The binder covers a mostly helical patch of its target, where a histidine and several acidic side chains lie beside a hydrophobic leucine and phenylalanine. The target is UDP-4-amino-4,6-dideoxy-N-acetyl-beta-L-altrosamine N-acetyltransferase from Acinetobacter baumannii, possibly just one domain of it, and the binder is a nanobody. Every structure and binding outcome here is a prediction, with no affinity measurement behind it.

Target sequence: MLDQKNAQLRLLGHDDLEMVLQWRNHDDIRKWMDNSDIITLSDHFAWFERNKNRTDRLFYIFEYQQQPQGYISFVMIPNSTAYEWGFYIKPDAEKGMGQLLGNIALNHAFNKLGLEKGFGQVLSFN

Starting nanobody: EVQLVESGGGLVQAGGSLRLSCVASGITISSRSLAWYRQPPGNERDWVATISRTAPVYADSVKGRFTVSRDNAKNTLYLQMNSLEPEDTATYYCWDDRNKIWGQGTLVTVSS

Structure prediction before any mutation:
Amino acid sequence: MLDQKNAQLRLLGHDDLEMVLQWRNHDDIRKWMDNSDIITLSDHFAWFERNKNRTDRLFYIFEYQQQPQGYISFVMIPNSTAYEWGFYIKPDAEKGMGQLLGNIALNHAFNKLGLEKGFGQVLSFN
Amino acid sequence: EVQLVESGGGLVQAGGSLRLSCVASGITISSRSLAWYRQPPGNERDWVATISRTAPVYADSVKGRFTVSRDNAKNTLYLQMNSLEPEDTATYYCWDDRNKIWGQGTLVTVSS
Repeated sequence: MLDQKNAQLRLLGHDDLEMVLQWRNHDDIRKWMDNSDIITLSDHFAWFERNKNRTDRLFYIFEYQQQPQGYISFVMIPNSTAYEWGFYIKPDAEKGMGQLLGNIALNHAFNKLGLEKGFGQVLSFN
Repeated sequence: EVQLVESGGGLVQAGGSLRLSCVASGITISSRSLAWYRQPPGNERDWVATISRTAPVYADSVKGRFTVSRDNAKNTLYLQMNSLEPEDTATYYCWDDRNKIWGQGTLVTVSS
């Protein structure tokens, strides 16, 4: 059974971008995205650079036992406790990781970010 | 202590070439992504290029003209700049995202 005390979120960094892109371009994940095209490495890094300093967007790596298992984004709506969110789990992750990430993400939004009303699509398929 | 020290900047005429170096100490550059940024006079710092573990990546404005590389034995990151334009005038910085460390910068001036 997966244990929530072994789960954490950390901010997305440069060293994560290749790994996240491999997840994002995997057929099982990209077919559920608004844009299902293959993303190039150059476009992925450019996306990170355009967004990394935005105050209304936060991007995280979900870790279990200090191993990356998934990715999550929050897009905050200004002057509101509302937000949009989305996440995905790496291909071949252990069953239940999507539920765990979802629970951790909601707690983080409420307890750390002060956000109360989330809109979005959860793309966990384990 | 982690340090990044850029060098190789200077004055060059449009169409010319220049190679910048970023010597790292306190880290091993082969184990991480490293990046070049530039700050044009009076503007924000812009991303130029990153050398990832698998491949170099470039901003659209420099693609085809600039090449990023590294020499792991010298713990040094390079930026080869060809076909320079006046718009390339900026202070160039290297960046280690893992430690959140900037170098001191090296000034490149491209005259028309």

Residues are numbered sequentially along each chain, not by an antibody scheme. Each trial is compared with the working design, the best so far.

What happens with S33→F in CDR1? The serine's backbone hydrogen-bonds to the target's D15. The mutation is predicted to impair binding severely. No reliable complex emerges, perhaps because there is no room for a ring here.

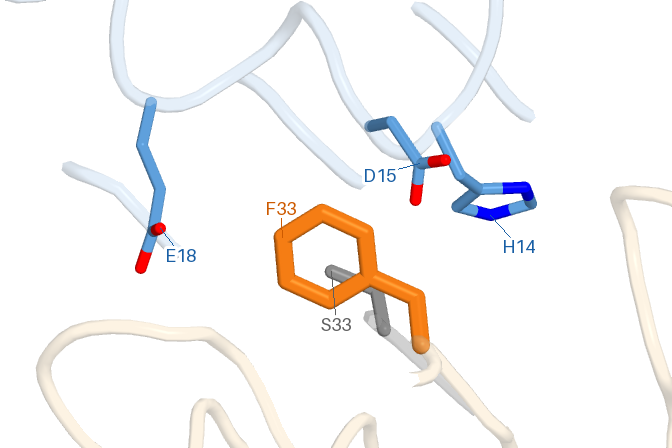
S33→F near the target's H14, D15 and E18, with the old side chain gray, the new one orange and target residues blue. Each close-up shows one of several predicted models, with close polar atoms joined by dashes; the text follows the consensus of the predictions, so the two can differ.

How about A55→L with P56→S in CDR2? A55 grazes the target's E18 and L41, while P56 makes no consistent contact. This pair is predicted to bind far worse, and its placement is uncertain. Losing proline's rigidity could unsettle the loop, but neither mutation is tested alone.

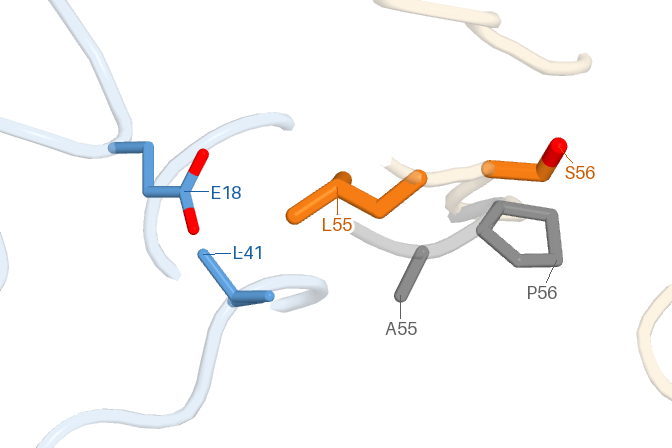
A55→L and P56→S with the target's E18 and L41.

What do R32→Y and S52→D do together? R32 in CDR1 only brushes the target's D15, whereas S52 in CDR2 hydrogen-bonds to its E18 and rests against E18 and F45. The combination is expected to hurt badly. The model finds no convincing arrangement; removing a positive charge and adding a negative one plausibly clashes with this acidic surface.

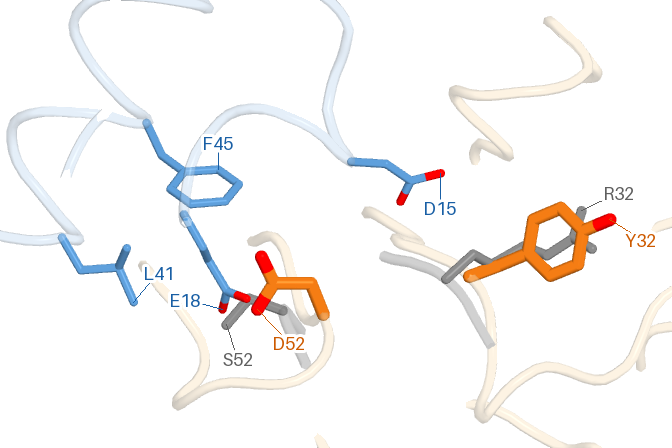
R32→Y and S52→D overlaid on the earlier pose, with the target's D15, E18, L41 and F45.

And S33→L with S52→Y? These serines hydrogen-bond to the target's D15 and E18, respectively. By the score, the variant is far inferior. It has no dependable binding position, and either larger side chain might crowd the interface.

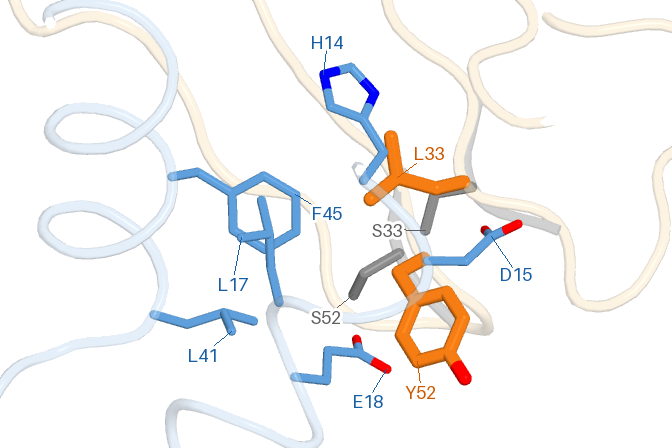
S33→L and S52→Y overlaid on the earlier pose, near the target's H14, D15, E18 and F45.

What about S52→E alone? The serine's hydroxyl sits by the target's E18 and F45. Predicted binding is much worse, and the nanobody cannot be placed with confidence. Glutamate probably brings both excess length and an unwelcome charge.

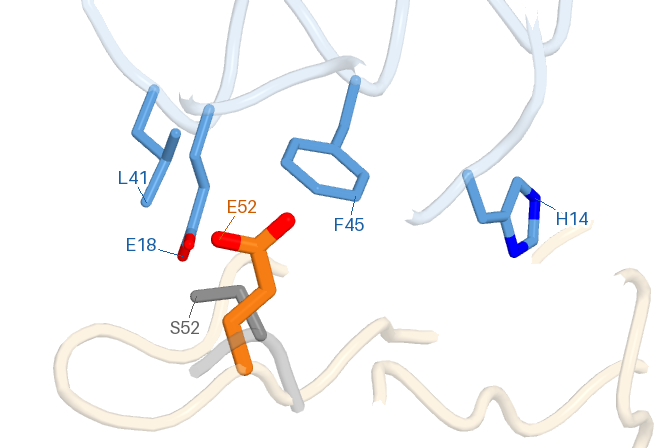
S52→E overlaid on the earlier pose, with the target's H14, E18, L41 and F45.

How does Y58→P fare? This CDR2 tyrosine makes only glancing contact with the target's S42. The mutation is predicted to improve binding greatly and enters the working design. Proline touches S42 just as lightly, so the contacts do not explain the gain. It may hold the neighboring backbone in a useful shape.

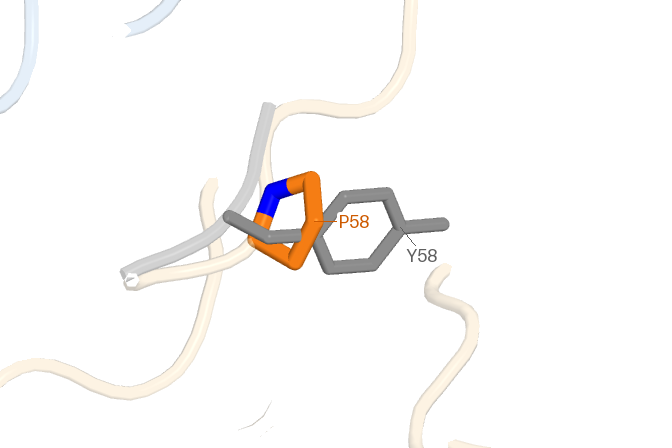
Y58→P, with no target residue close enough to be drawn.

What comes of A35→V with A55→Y? A35 in CDR1 scarcely reaches the target's H14, and A55 skims its E18 and L41. The pair is expected to help, and both mutations are carried forward. V35 now presses against H14, and Y55 against E18 and L41, suggesting that they fill spare space. The binder's S33 gains a hydrogen bond to the H14 backbone and D97 in CDR3 gains one to its side chain, although T54 loses its packing against E18.

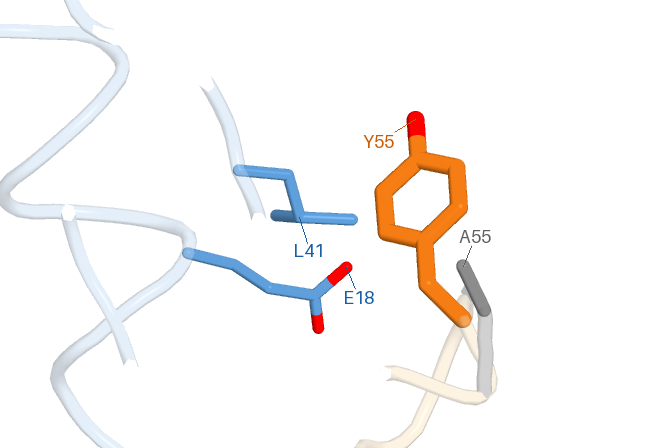
A55→Y with the target's E18 and L41.

What if V35→A restores the alanine while Y55 stays? The valine lies against the target's H14. The reversal is predicted to bind worse, so valine remains. Alanine hardly reaches H14, and the new hydrogen bonds from S33 and D97 disappear. Valine thus contributes in its own right, probably by steadying the contacts around the histidine.

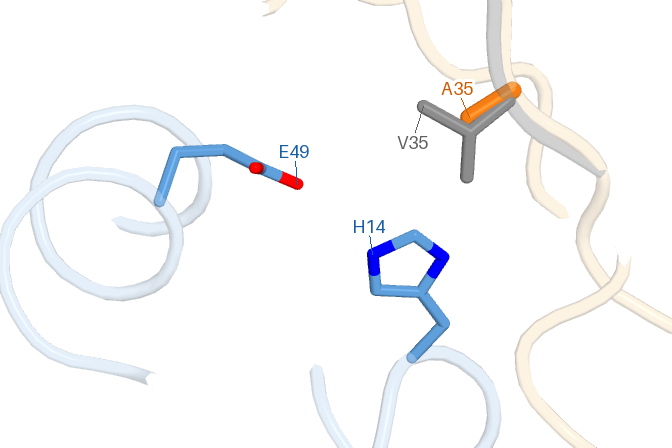
V35→A with the target's H14 and E49.

What is the effect of R53→K with W95→F? In the working design, R53 in CDR2 just brushes the target's E18, and W95 in CDR3 its H14. The score is essentially unchanged, and neither mutation is kept. The replacements preserve charge and aromatic character, respectively, and stay equally peripheral.

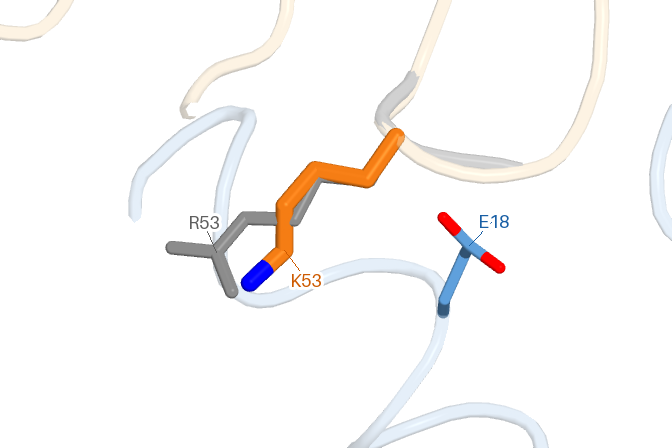
R53→K with the target's E18.

How do S33→T and V35→A go together? S33 now hydrogen-bonds to the target's D15 and the backbone of H14, and both binder residues nestle against that histidine. The pair is predicted to impair binding sharply, leaving no trustworthy model of the complex. Alanine already costs something alone, and threonine may further disturb the same site.

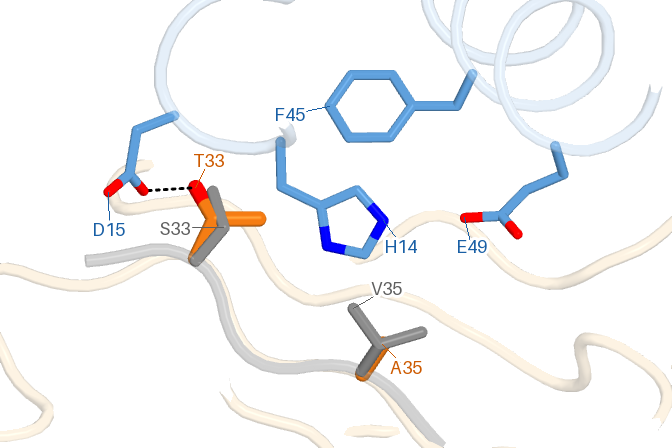
S33→T and V35→A with the target's H14, D15, F45 and E49.

What about V35→N? Valine offers the target's H14 a small nonpolar surface. Asparagine is far inferior by the score. Yet it keeps the packing and adds a hydrogen bond to H14, while the binder's V57 gains contact with the target's S42. These contacts do not account for the loss; the cost of burying a polar amide might.

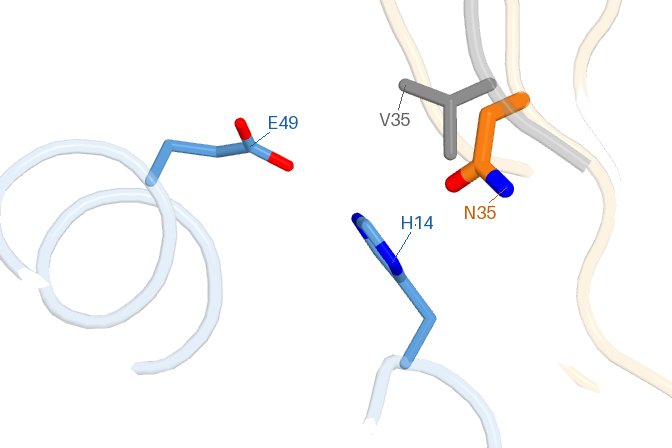
V35→N with the target's H14 and E49.

How does S52→E behave in the current working design? Serine still hydrogen-bonds to the target's E18 and touches F45. The mutation is again expected to hurt greatly. This time the complex can be modelled: E52 lies against D15 and E18 and hydrogen-bonds to the E18 backbone, but loses F45. Its carboxylate sits close to that of E18, making repulsion a likely cause.

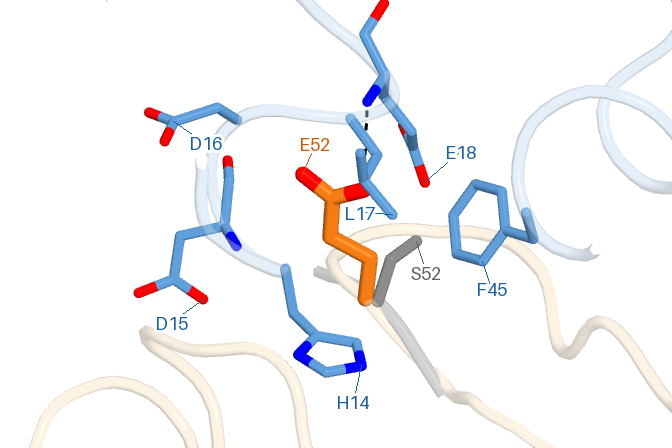
S52→E with target residues including D15, E18 and F45.

What follows from V35→I with S52→T? V35 contacts the target's H14, and S52 its E18 and F45. This variant is predicted to bind worse. Both replacements keep those contacts, but the binder's S33 loses its packing and its hydrogen bond with H14. The added bulk may nudge CDR1 aside, though the blame cannot be assigned to either mutation.

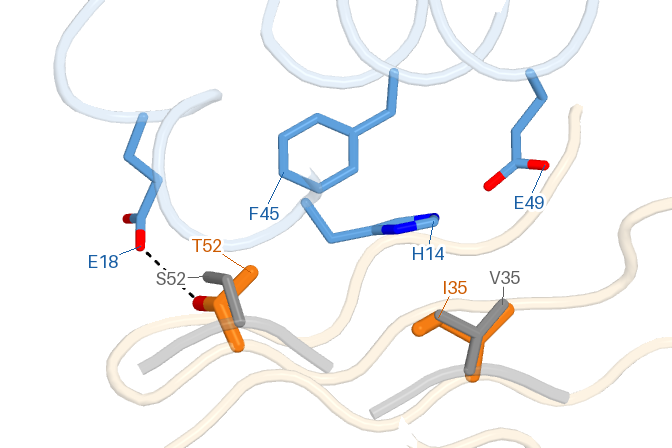
V35→I and S52→T with the target's H14, E18, F45 and E49.

And S33→T by itself? The serine bridges the target's H14 and D15 with hydrogen bonds. Threonine is predicted to impair binding. It touches both residues and keeps the bonds to D15, but loses the one to the H14 backbone. Its extra methyl group probably prevents the hydroxyl from sitting as serine's does.

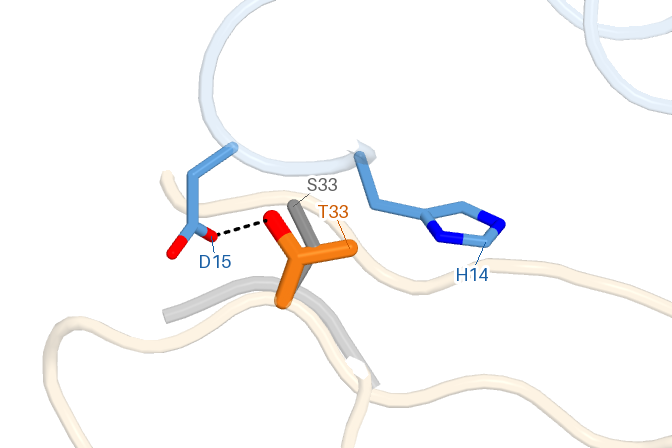
S33→T with the target's H14 and D15.

What happens with R32→P and S52→Q? R32 lies at the fringe of the target's D15, while S52 hydrogen-bonds to E18 beside F45. Together they are expected to hurt substantially. No reliable complex forms in the prediction; proline could distort CDR1, or glutamine could be too long even without a charge.

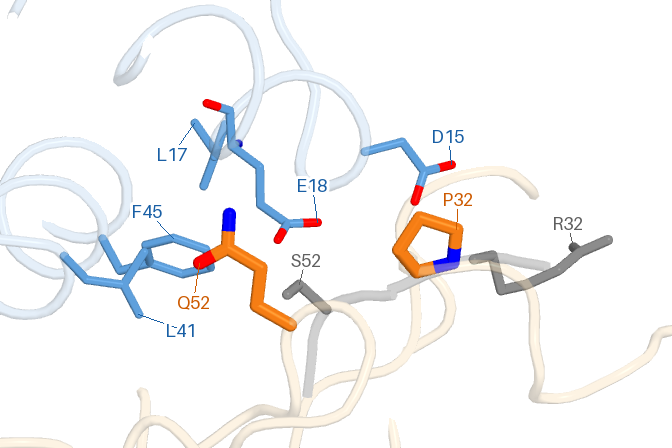
R32→P and S52→Q overlaid on the earlier pose, near the target's D15, E18, L41 and F45.

How does T54→N fare? This CDR2 threonine hydrogen-bonds to the target's E18. Predicted binding stays about the same, so threonine remains. Asparagine keeps a hydrogen bond to E18 and adds packing and a backbone bond. Either small polar residue seems adequate here.

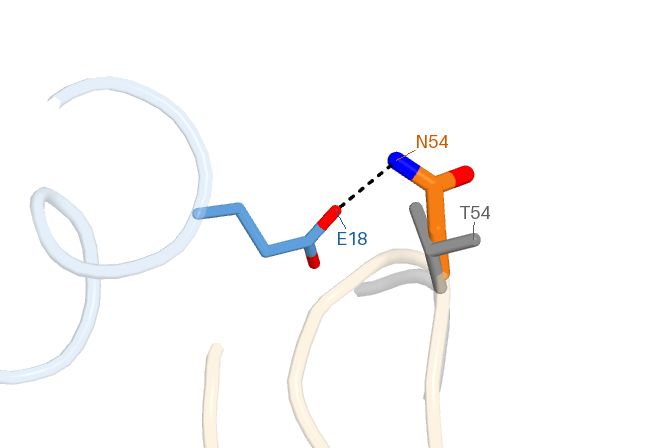
T54→N with the target's E18.

The best design overall carries A35→V, A55→Y and Y58→P. It is predicted to bind far better than the starting nanobody, with moderate confidence in the modelled interface.

Final nanobody: EVQLVESGGGLVQAGGSLRLSCVASGITISSRSLVWYRQPPGNERDWVATISRTYPVPADSVKGRFTVSRDNAKNTLYLQMNSLEPEDTATYYCWDDRNKIWGQGTLVTVSS

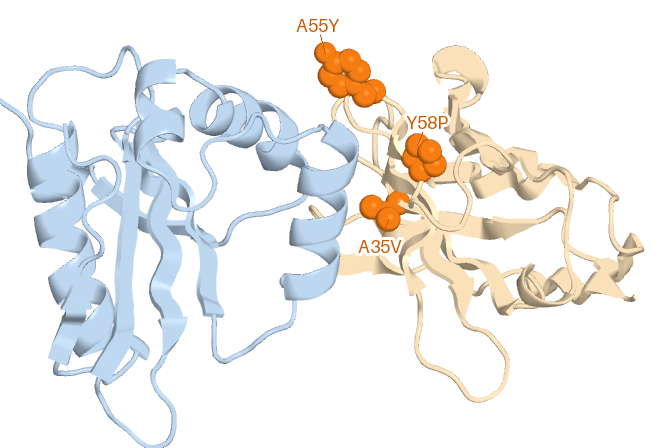
The final complex, with the target pale blue, the binder pale orange and the side chains that differ from the start as orange spheres.

So what does this target want? Around its H14 and D15, the predictions favor serine at binder position 33 and valine at 35, with D97 hydrogen-bonding to the histidine and R98 forming a salt bridge to the aspartate. At its E18, they favor small, neutral hydrogen-bond donors: serine at 52, and threonine or asparagine at 54. Proline at 58 gives a large predicted gain with almost no contact. Tyrosine at 55 covers the target's E18 and L41, though its own contribution is not isolated.

The rest of the modelled interface rests on positions that no trial changes. The binder's W47, T50 and V57 surround the target's F45, Y37 hydrogen-bonds to E49 and K52, and D60 to S42.

The predictions argue against enlarging residue 33, against alanine or asparagine at 35, and against a negative charge at 52, where every variant with a larger side chain also scores worse. An extra hydrogen bond is not enough by itself: size and polarity have to suit the site.